The target is an HTH luxR-type domain-containing protein from Enterobacteriaceae.

Target sequence: MTKAYNLNVLRNLFPELTKMQIEVSALYSLGCTYEVIADIHHISPNTVRSHLRESTKALNVDGHESLRAVFLLRTHIHILEKVTK

Starting nanobody, numbered sequentially like the target: QVQLVESGGGLVQAGGSLRLSCAASGSLPNVVLMGWYRQAPGKQRELVAAITPRGKAMYADSVKGRFTISRDNAKNTVYLQMNSLKPGDTAVYYCNLLLIRGDILYDYWGQGTQVTVSS

Backbone model:
Amino acid sequence: MTKAYNLNVLRNLFPELTKMQIEVSALYSLGCTYEVIADIHHISPNTVRSHLRESTKALNVDGHESLRAVFLLRTHIHILEKVTK
Amino acid sequence: QVQLVESGGGLVQAGGSLRLSCAASGSLPNVVLMGWYRQAPGKQRELVAAITPRGKAMYADSVKGRFTISRDNAKNTVYLQMNSLKPGDTAVYYCNLLLIRGDILYDYWGQGTQVTVSS
């Protein structure tokens, strides 16, 4: 099954986050490691960890697993709203 | 359009080895990640291994040290070398490719190849 995602929609769903924070959080939520995310964006793994930490602060959640949960929840609610409208 | 064709699955005794291949065809700009997921009956699909275009790899904890992912950029092909196979590795293995074209992230999947590990 092929899926396509509009990255501008993610910026609207997460106004608390910067573009880089959204991209890093999306890859993290898909299960990518810090090192893989770092390689994709040409940054250090420490920088990836900092982006994730700042994202948890901006979303007012505790820890990276809560960040993943919020990220997945908002994207699923958006899909449901689109289908019902 | 991108198509993914998996091969190399089959039946093998515990302790044995298999090598899976996934050939990607079509327009492949800005590939972000290629990899393998697996799904056993009654379970959710899980990541097994993935590799970036520059060669950085990641693995599920359950396969570290036993499985190796590699890629041949000239052929747009990724390989999964599976050693020391266990009955718990029995699943359908799916190739996955993520790419970006413009502002759209595409998530492509192959049809899957069965791996069965007998005790």

Every structure and binding outcome here is computed, and none has been measured.

The first step is D107Q in CDR3, where the aspartate lies against target K3 and pairs with its backbone. Were the binder to take on this mutation, the predicted result would be improved binding, so it enters the baseline. Q107 keeps the same contacts, and binder D103 now rests on target N8. These small differences do not clearly explain the gain.

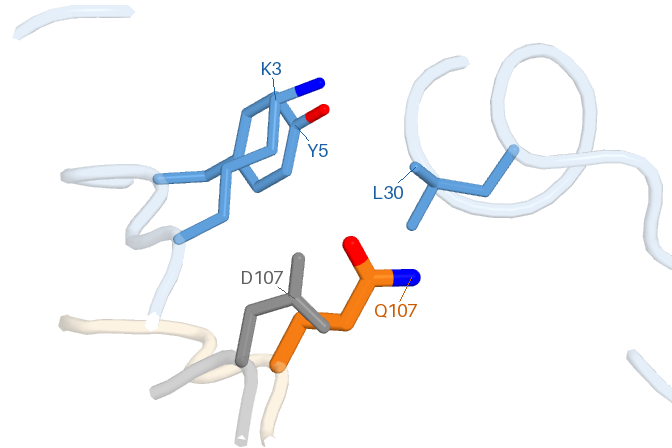
D107Q with target K3, Y5 and L30, showing the old side chain in gray, the new one in orange and target residues in blue. These views use one predicted model apiece and draw its polar contacts as dashes; the text follows the consensus of the predictions, so the two can differ.

Next comes R54K/L98V/Y106A. In CDR2, R54 forms a salt bridge with target D39 and a hydrogen bond to H42, while CDR3 residues L98 and Y106 touch target L30 and A4. Predicted binding is on par with the baseline, which stays unchanged. The smaller side chains keep their partners but the salt bridge disappears, suggesting that it is dispensable in this combination.

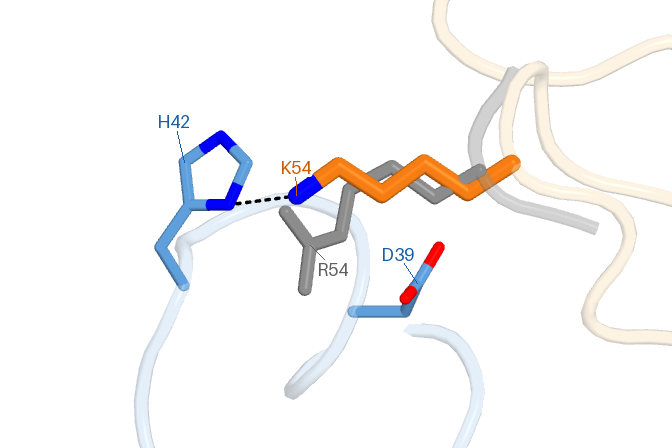
R54K with target D39 and H42.

In M58Q/Y108Q, the CDR2 methionine covers target C32, T33 and V36, and the CDR3 tyrosine touches target T2. The computed effect on binding is positive, and both mutations are kept. Q58 retains the packing and adds hydrogen bonds to the backbone of target G31 and T33, while Q108 only grazes the N-terminus. An amide that satisfies this loop's backbone is a plausible cause, though the mutations are not separated here.

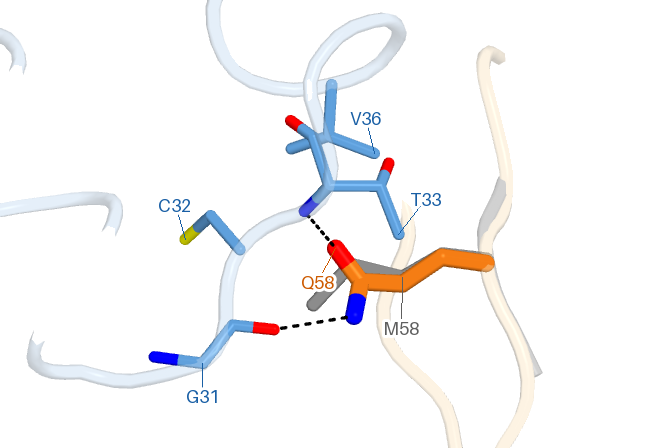
M58Q with target G31, C32, T33 and V36.

V31I/Q58E alters a CDR1 valine with no stable contact and the glutamine bonded to the target loop. This variant is predicted to bind far less strongly than the baseline and is dropped. It has no reliable pose, so its contacts cannot be read. Glutamate lacks the amide's hydrogen-bond donor and brings negative charge near target E35, either of which could be responsible.

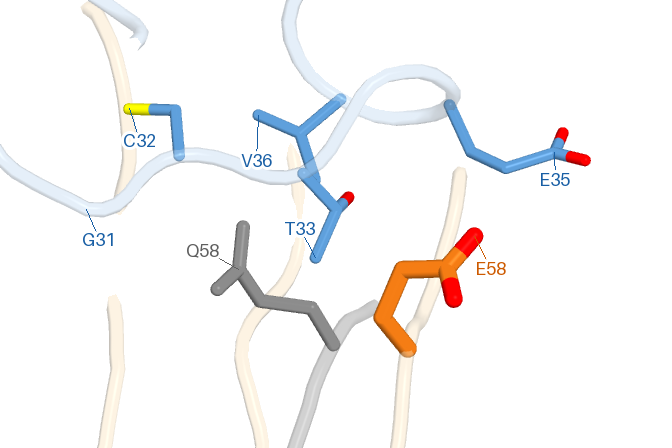
Q58E with target G31, C32, T33, E35 and V36.

L98F/I100L/I104M lies within CDR3, where L98 meets target L30, I100 has no lasting partner and I104 rests on target N6. In silico, these mutations should lower affinity, and they are discarded. F98 still reaches L30, but M104 only brushes the target, and binder D103 loses its hydrogen bond to target N8. A β-branched residue at 104 may support the pairing with the target's N-terminal strand better than flexible methionine.

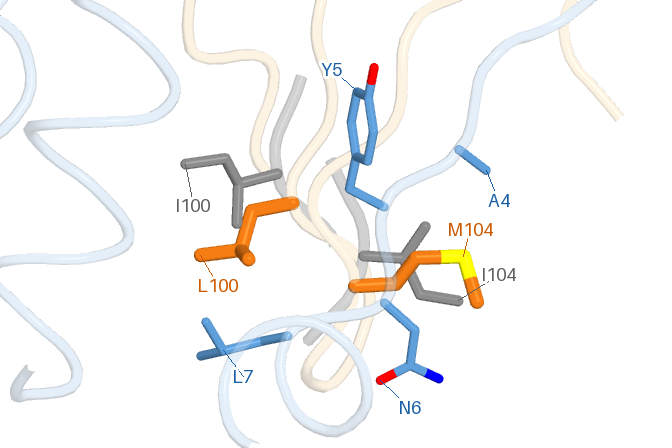
I104M and I100L with target A4, Y5, N6 and L7.

L98W/Y106R replaces the residues lying on target L30 and A4. Adopting it would bring a predicted loss of binding, so the baseline stands. Both contacts persist and R106 also reaches target T2, but binder L33 leaves target V36. That contact is also lost in the L98F variant, hinting that a large ring at 98 disturbs nearby packing.

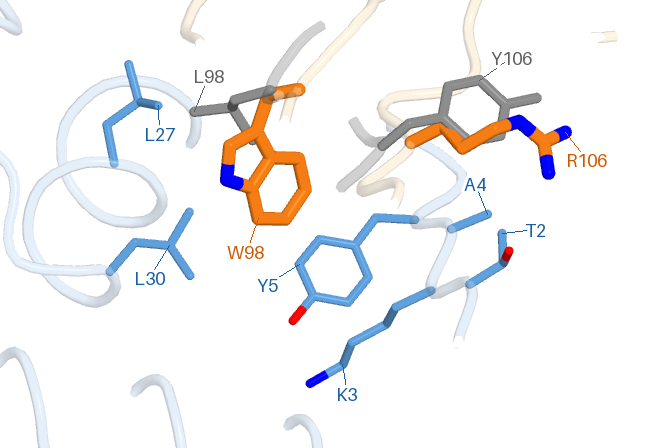
Y106R and L98W with target T2, K3, A4, Y5, L27 and L30.

Q58M/Q107D restores two starting residues, replacing the loop-bound Q58 and a Q107 that now only skims target M1–K3 and L30. Predicted binding is far weaker than the baseline's, and both glutamines stay. D107 pairs with the backbone of target K3, while M58 packs as before without the hydrogen bonds to G31 and T33. Losing those bonds probably contributes.

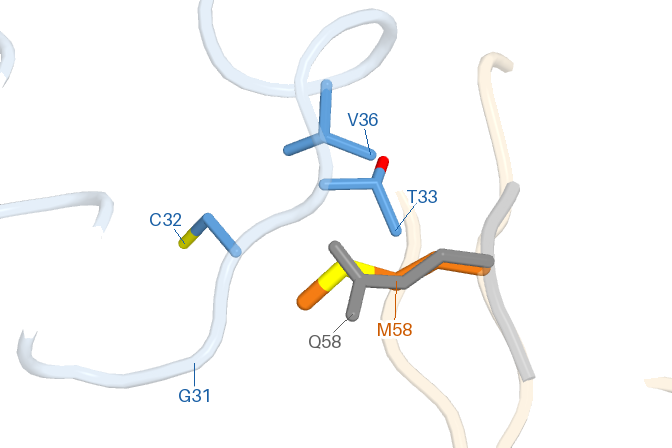
Q58M with target G31, C32, T33 and V36.

R54K/Q107M changes the arginine that engages target D39 and H42, together with the loosely placed Q107. The predicted effect is negative, and the pair is rejected. M107 pairs with the backbone of target K3 and touches L30, and binder D103 gains a salt bridge to target K19. K54 loses both the salt bridge and the hydrogen bond to the D39 backbone. Since an earlier variant tolerates K54, the cause remains uncertain.

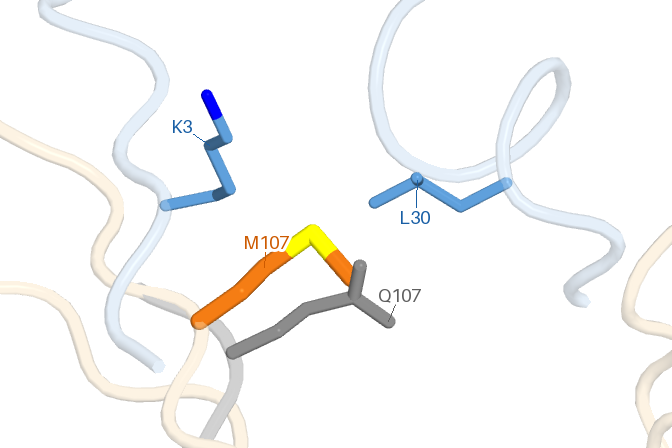
Q107M with target K3 and L30.

In T52D/Y106F, the CDR2 threonine is hydrogen-bonded to target D39 and the tyrosine sits on target A4. The variant appears, by prediction, to bind much less strongly than the baseline and is set aside. No dependable pose emerges. Repulsion between D52 and target D39 is a likelier explanation than the missing hydroxyl at 106, although neither mutation is tested alone.

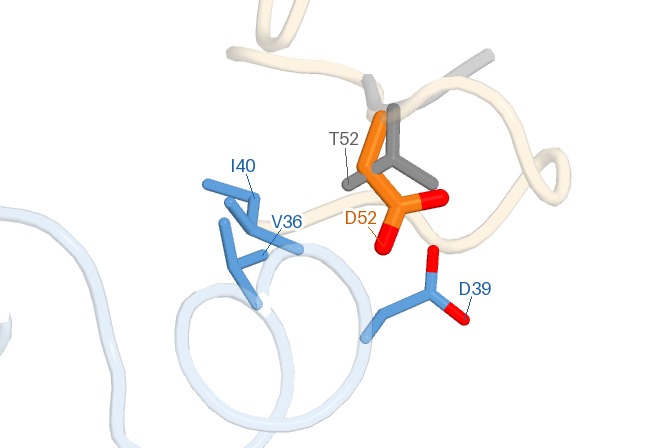
T52D, laid onto the earlier design's pose, with target V36, D39 and I40.

V32Q/R54K combines a change to the CDR1 valine on target I40 with lysine in place of the arginine at target D39 and H42. In silico, affinity should fall, so neither is kept. Q32 still touches I40, and K54 again lacks the salt bridge. A polar amide may be a poor partner for the hydrophobic isoleucine.

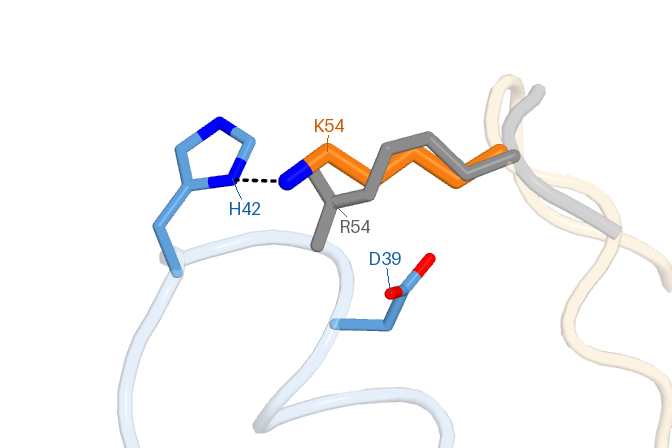
R54K with target D39 and H42.

Q107D is then tried alone, replacing the glutamine that lightly touches the target's N-terminus and L30. Were the binder to take it on, modelled binding would decline, so Q107 remains. D107 hydrogen-bonds to the backbone of target K3, while binder L33 loses target V36; the contacts offer no clear explanation. The drop is smaller than with Q58M/Q107D, which supports a separate contribution from Q58.

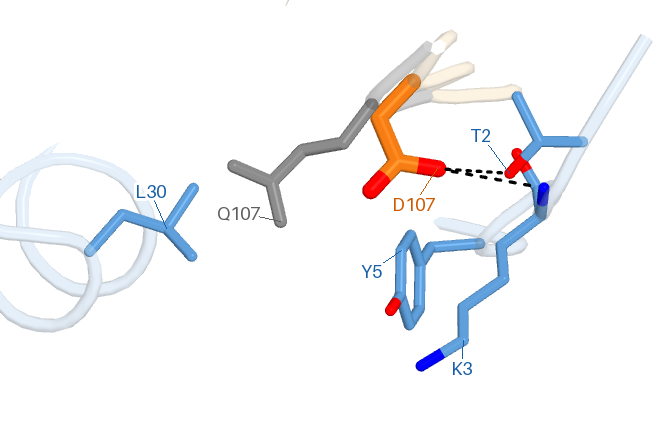
Q107D with target T2, K3, Y5 and L30.

V32L/K56R changes the valine on target I40 and a CDR2 lysine lying across target E35, V36 and D39. Predicted binding is stronger than the baseline's, and both mutations are carried forward. Each keeps its partners. Leucine may fit more closely against I40, and arginine may better complement the acidic helix face, but their shares are unknown.

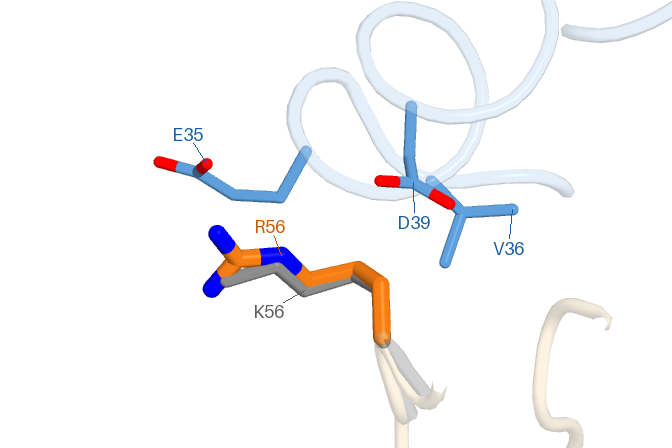
K56R with target E35, V36 and D39.

Y106K replaces a tyrosine that, in the new baseline, rests on target M1 and K3. Its computed effect on binding is negative, and Y106 is retained. K106 touches target A4 instead. Binder L99 and I104 lose target M1 and K3 respectively, and binder L105 loses its backbone bond to A4. The ring seems to support this arrangement of the strand, whereas lysine may be repelled by K3.

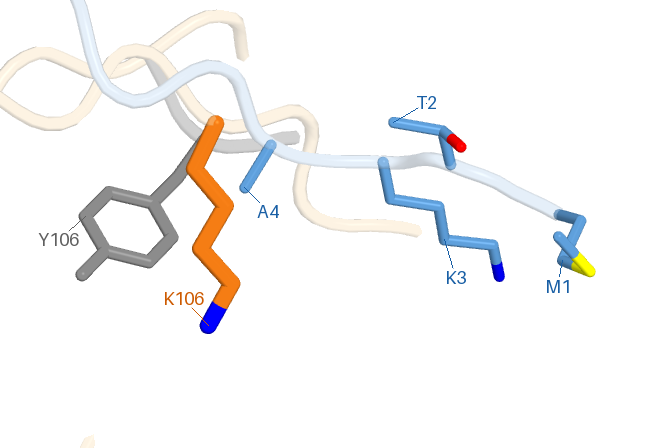
Y106K with target M1, T2, K3 and A4.

Q107S shortens a residue now paired with the backbone of target T2. The variant is expected to bind far less strongly than the baseline and is not kept. S107 pairs with target K3 instead, and binder L99, I104 and L105 lose the same contacts as with Y106K. The strands appear to slip in register. Because serine is also uncharged, glutamine's advantage over aspartate probably involves its length or shape.

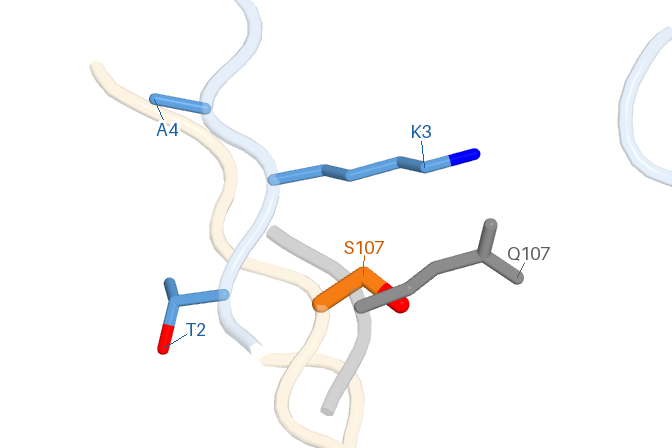
Q107S with target T2, K3 and A4.

P29S/G102D/L105F changes two residues without stable contacts, in CDR1 and CDR3, and a leucine that touches target Y5 and pairs with the backbone of A4 and Y5. In silico, affinity should rise, and all three join the baseline. F105 keeps those contacts and extends to target L7, A26 and L27. S29 stays clear of the target, and D102 only grazes target N8, which binder D103 releases. The ring filling a hydrophobic site between strand and helices is the likeliest cause, though it is not isolated.

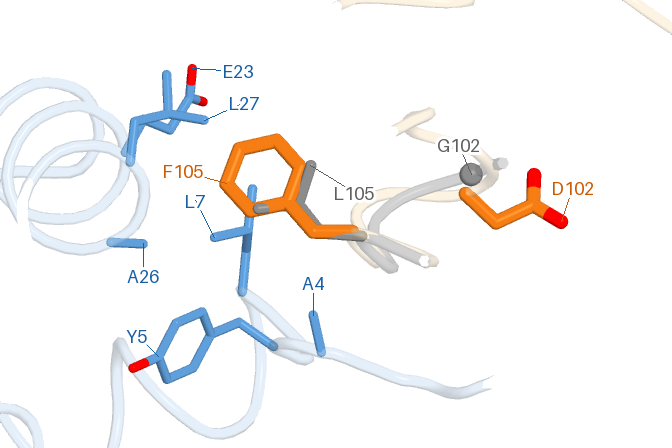
L105F and G102D with target A4, Y5, L7, E23, A26 and L27.

L98V/I104V/Y106E alters the CDR3 residues on target L30, on K3 and N6, and on M1 and K3, respectively. Taking it on would cause a large predicted loss of binding, so it is rejected. V98 hardly reaches L30, V104 keeps only N6, and E106 moves to target T2 and A4. Binder Q107 again pairs with target K3, suggesting that thinner packing lets the strand slip.

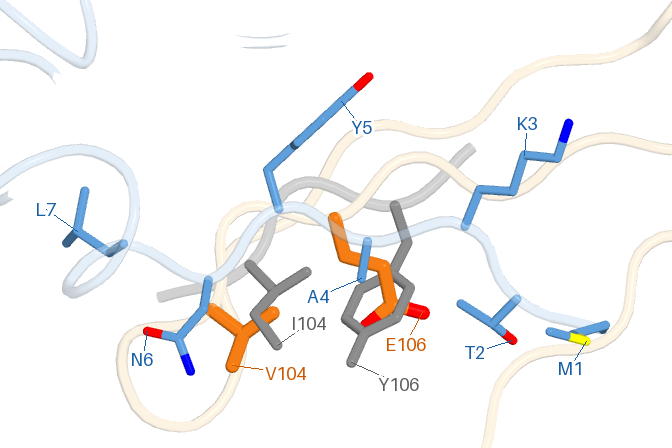
Y106E and I104V with target M1 through L7.

Q58W replaces the glutamine that covers target C32, T33 and V36 and bonds to the backbone of G31 and T33. Predicted binding is much weaker than the baseline's, and Q58 stays. W58 touches T33 and V36 without those bonds, and binder R56 loses target E35 and V36. The indole probably cannot satisfy the loop and crowds its CDR2 neighbors.

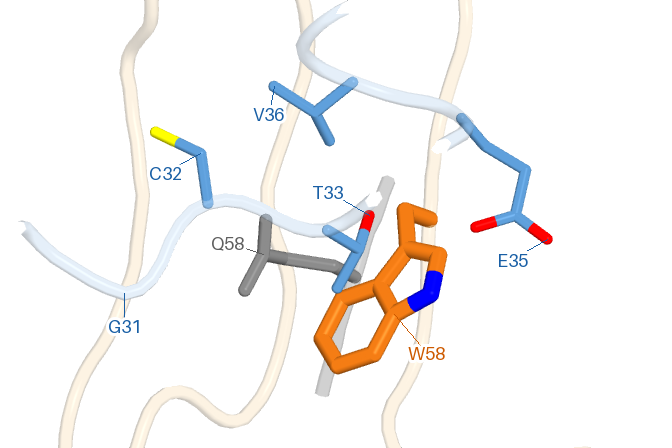
Q58W with target G31, C32, T33, E35 and V36.

In T52S/L98I/I100W, T52 contacts target V36 and hydrogen-bonds to D39, L98 lies on target L30, and I100 brushes target L7. The modelled effect is strongly negative, and the baseline holds. S52 keeps the hydrogen bond but loses the packing, and I98 only skims L30. W100 gains target L7 and E23, apparently too little to offset these losses and others at binder L33, L99 and I104.

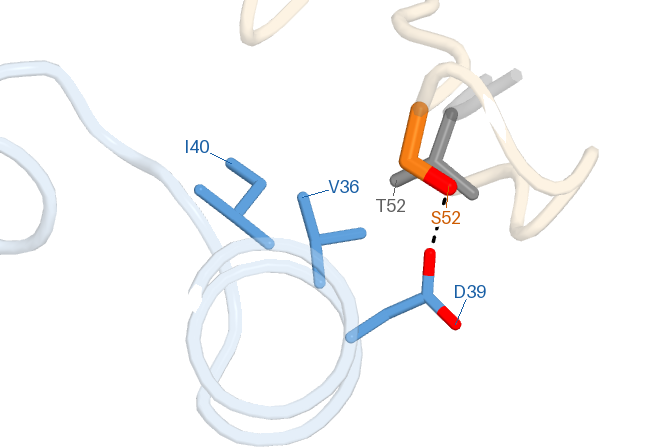
T52S with target V36, D39 and I40.

L99D/F105D replaces the CDR3 leucine on target M1 and the phenylalanine set among target Y5, L7, A26 and L27. The variant is predicted to bind far less strongly than the baseline and is discarded. The pose shifts: D99 only grazes target Y5, D105 has no stable contact, and binder D103 and I104 lose their hold on the target. Placing carboxylates against hydrophobic surface is the probable cause.

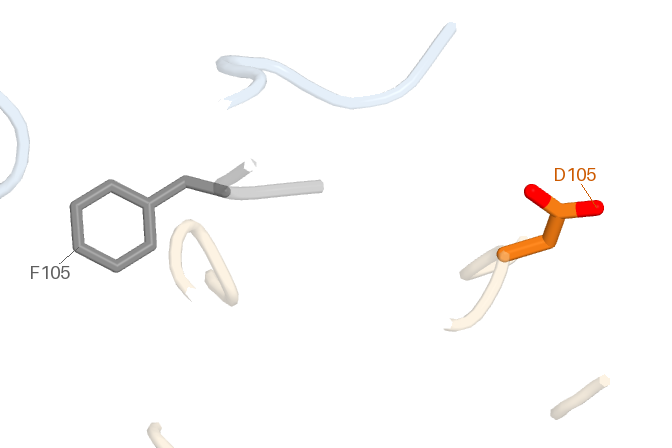
F105D, with the old binder laid onto the new pose and no target residue close enough to be drawn.

The best design carries P29S/V32L/K56R/M58Q/G102D/L105F/D107Q/Y108Q. It is predicted to bind far better than the starting nanobody, with moderate confidence in its interface.

Final sequence: QVQLVESGGGLVQAGGSLRLSCAASGSLSNVLLMGWYRQAPGKQRELVAAITPRGRAQYADSVKGRFTISRDNAKNTVYLQMNSLKPGDTAVYYCNLLLIRDDIFYQQWGQGTQVTVSS

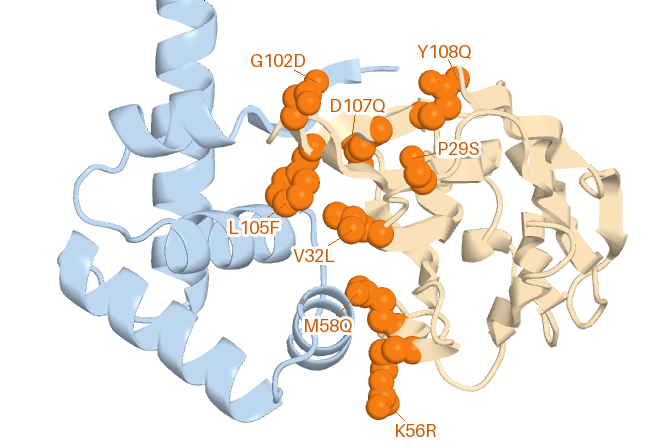
The final complex, with the target in pale blue, the binder in pale orange and side chains that differ from the start as orange spheres.

The predictions favor a binder that holds two parts of this target. Along the N-terminal strand, binder residues 103–108 supply backbone pairing, with an aromatic F105 reaching target Y5, L7, A26 and L27. Glutamine is preferred at 107, and I104 and Y106 provide packing beside target K3. Leucines at 98 and 99 cover target L30 and M1.

At the loop and helix spanning target G31–H42, the predictions favor a neutral amide at binder position 58 for the loop backbone, and threonine at 52 to combine a hydrogen bond with packing. Basic residues at 54 and 56 suit target D39 and E35, and aliphatic residues at 32 and 33 suit target I40 and V36.

The clearest things to avoid, each tested alone, are tryptophan at 58, lysine at 106, and serine or aspartate at 107. Combined mutations also argue against acidic residues at 52, 58, 99 and 105 and large rings at 98. Added contacts alone do not ensure better predicted binding, especially when packing elsewhere is lost.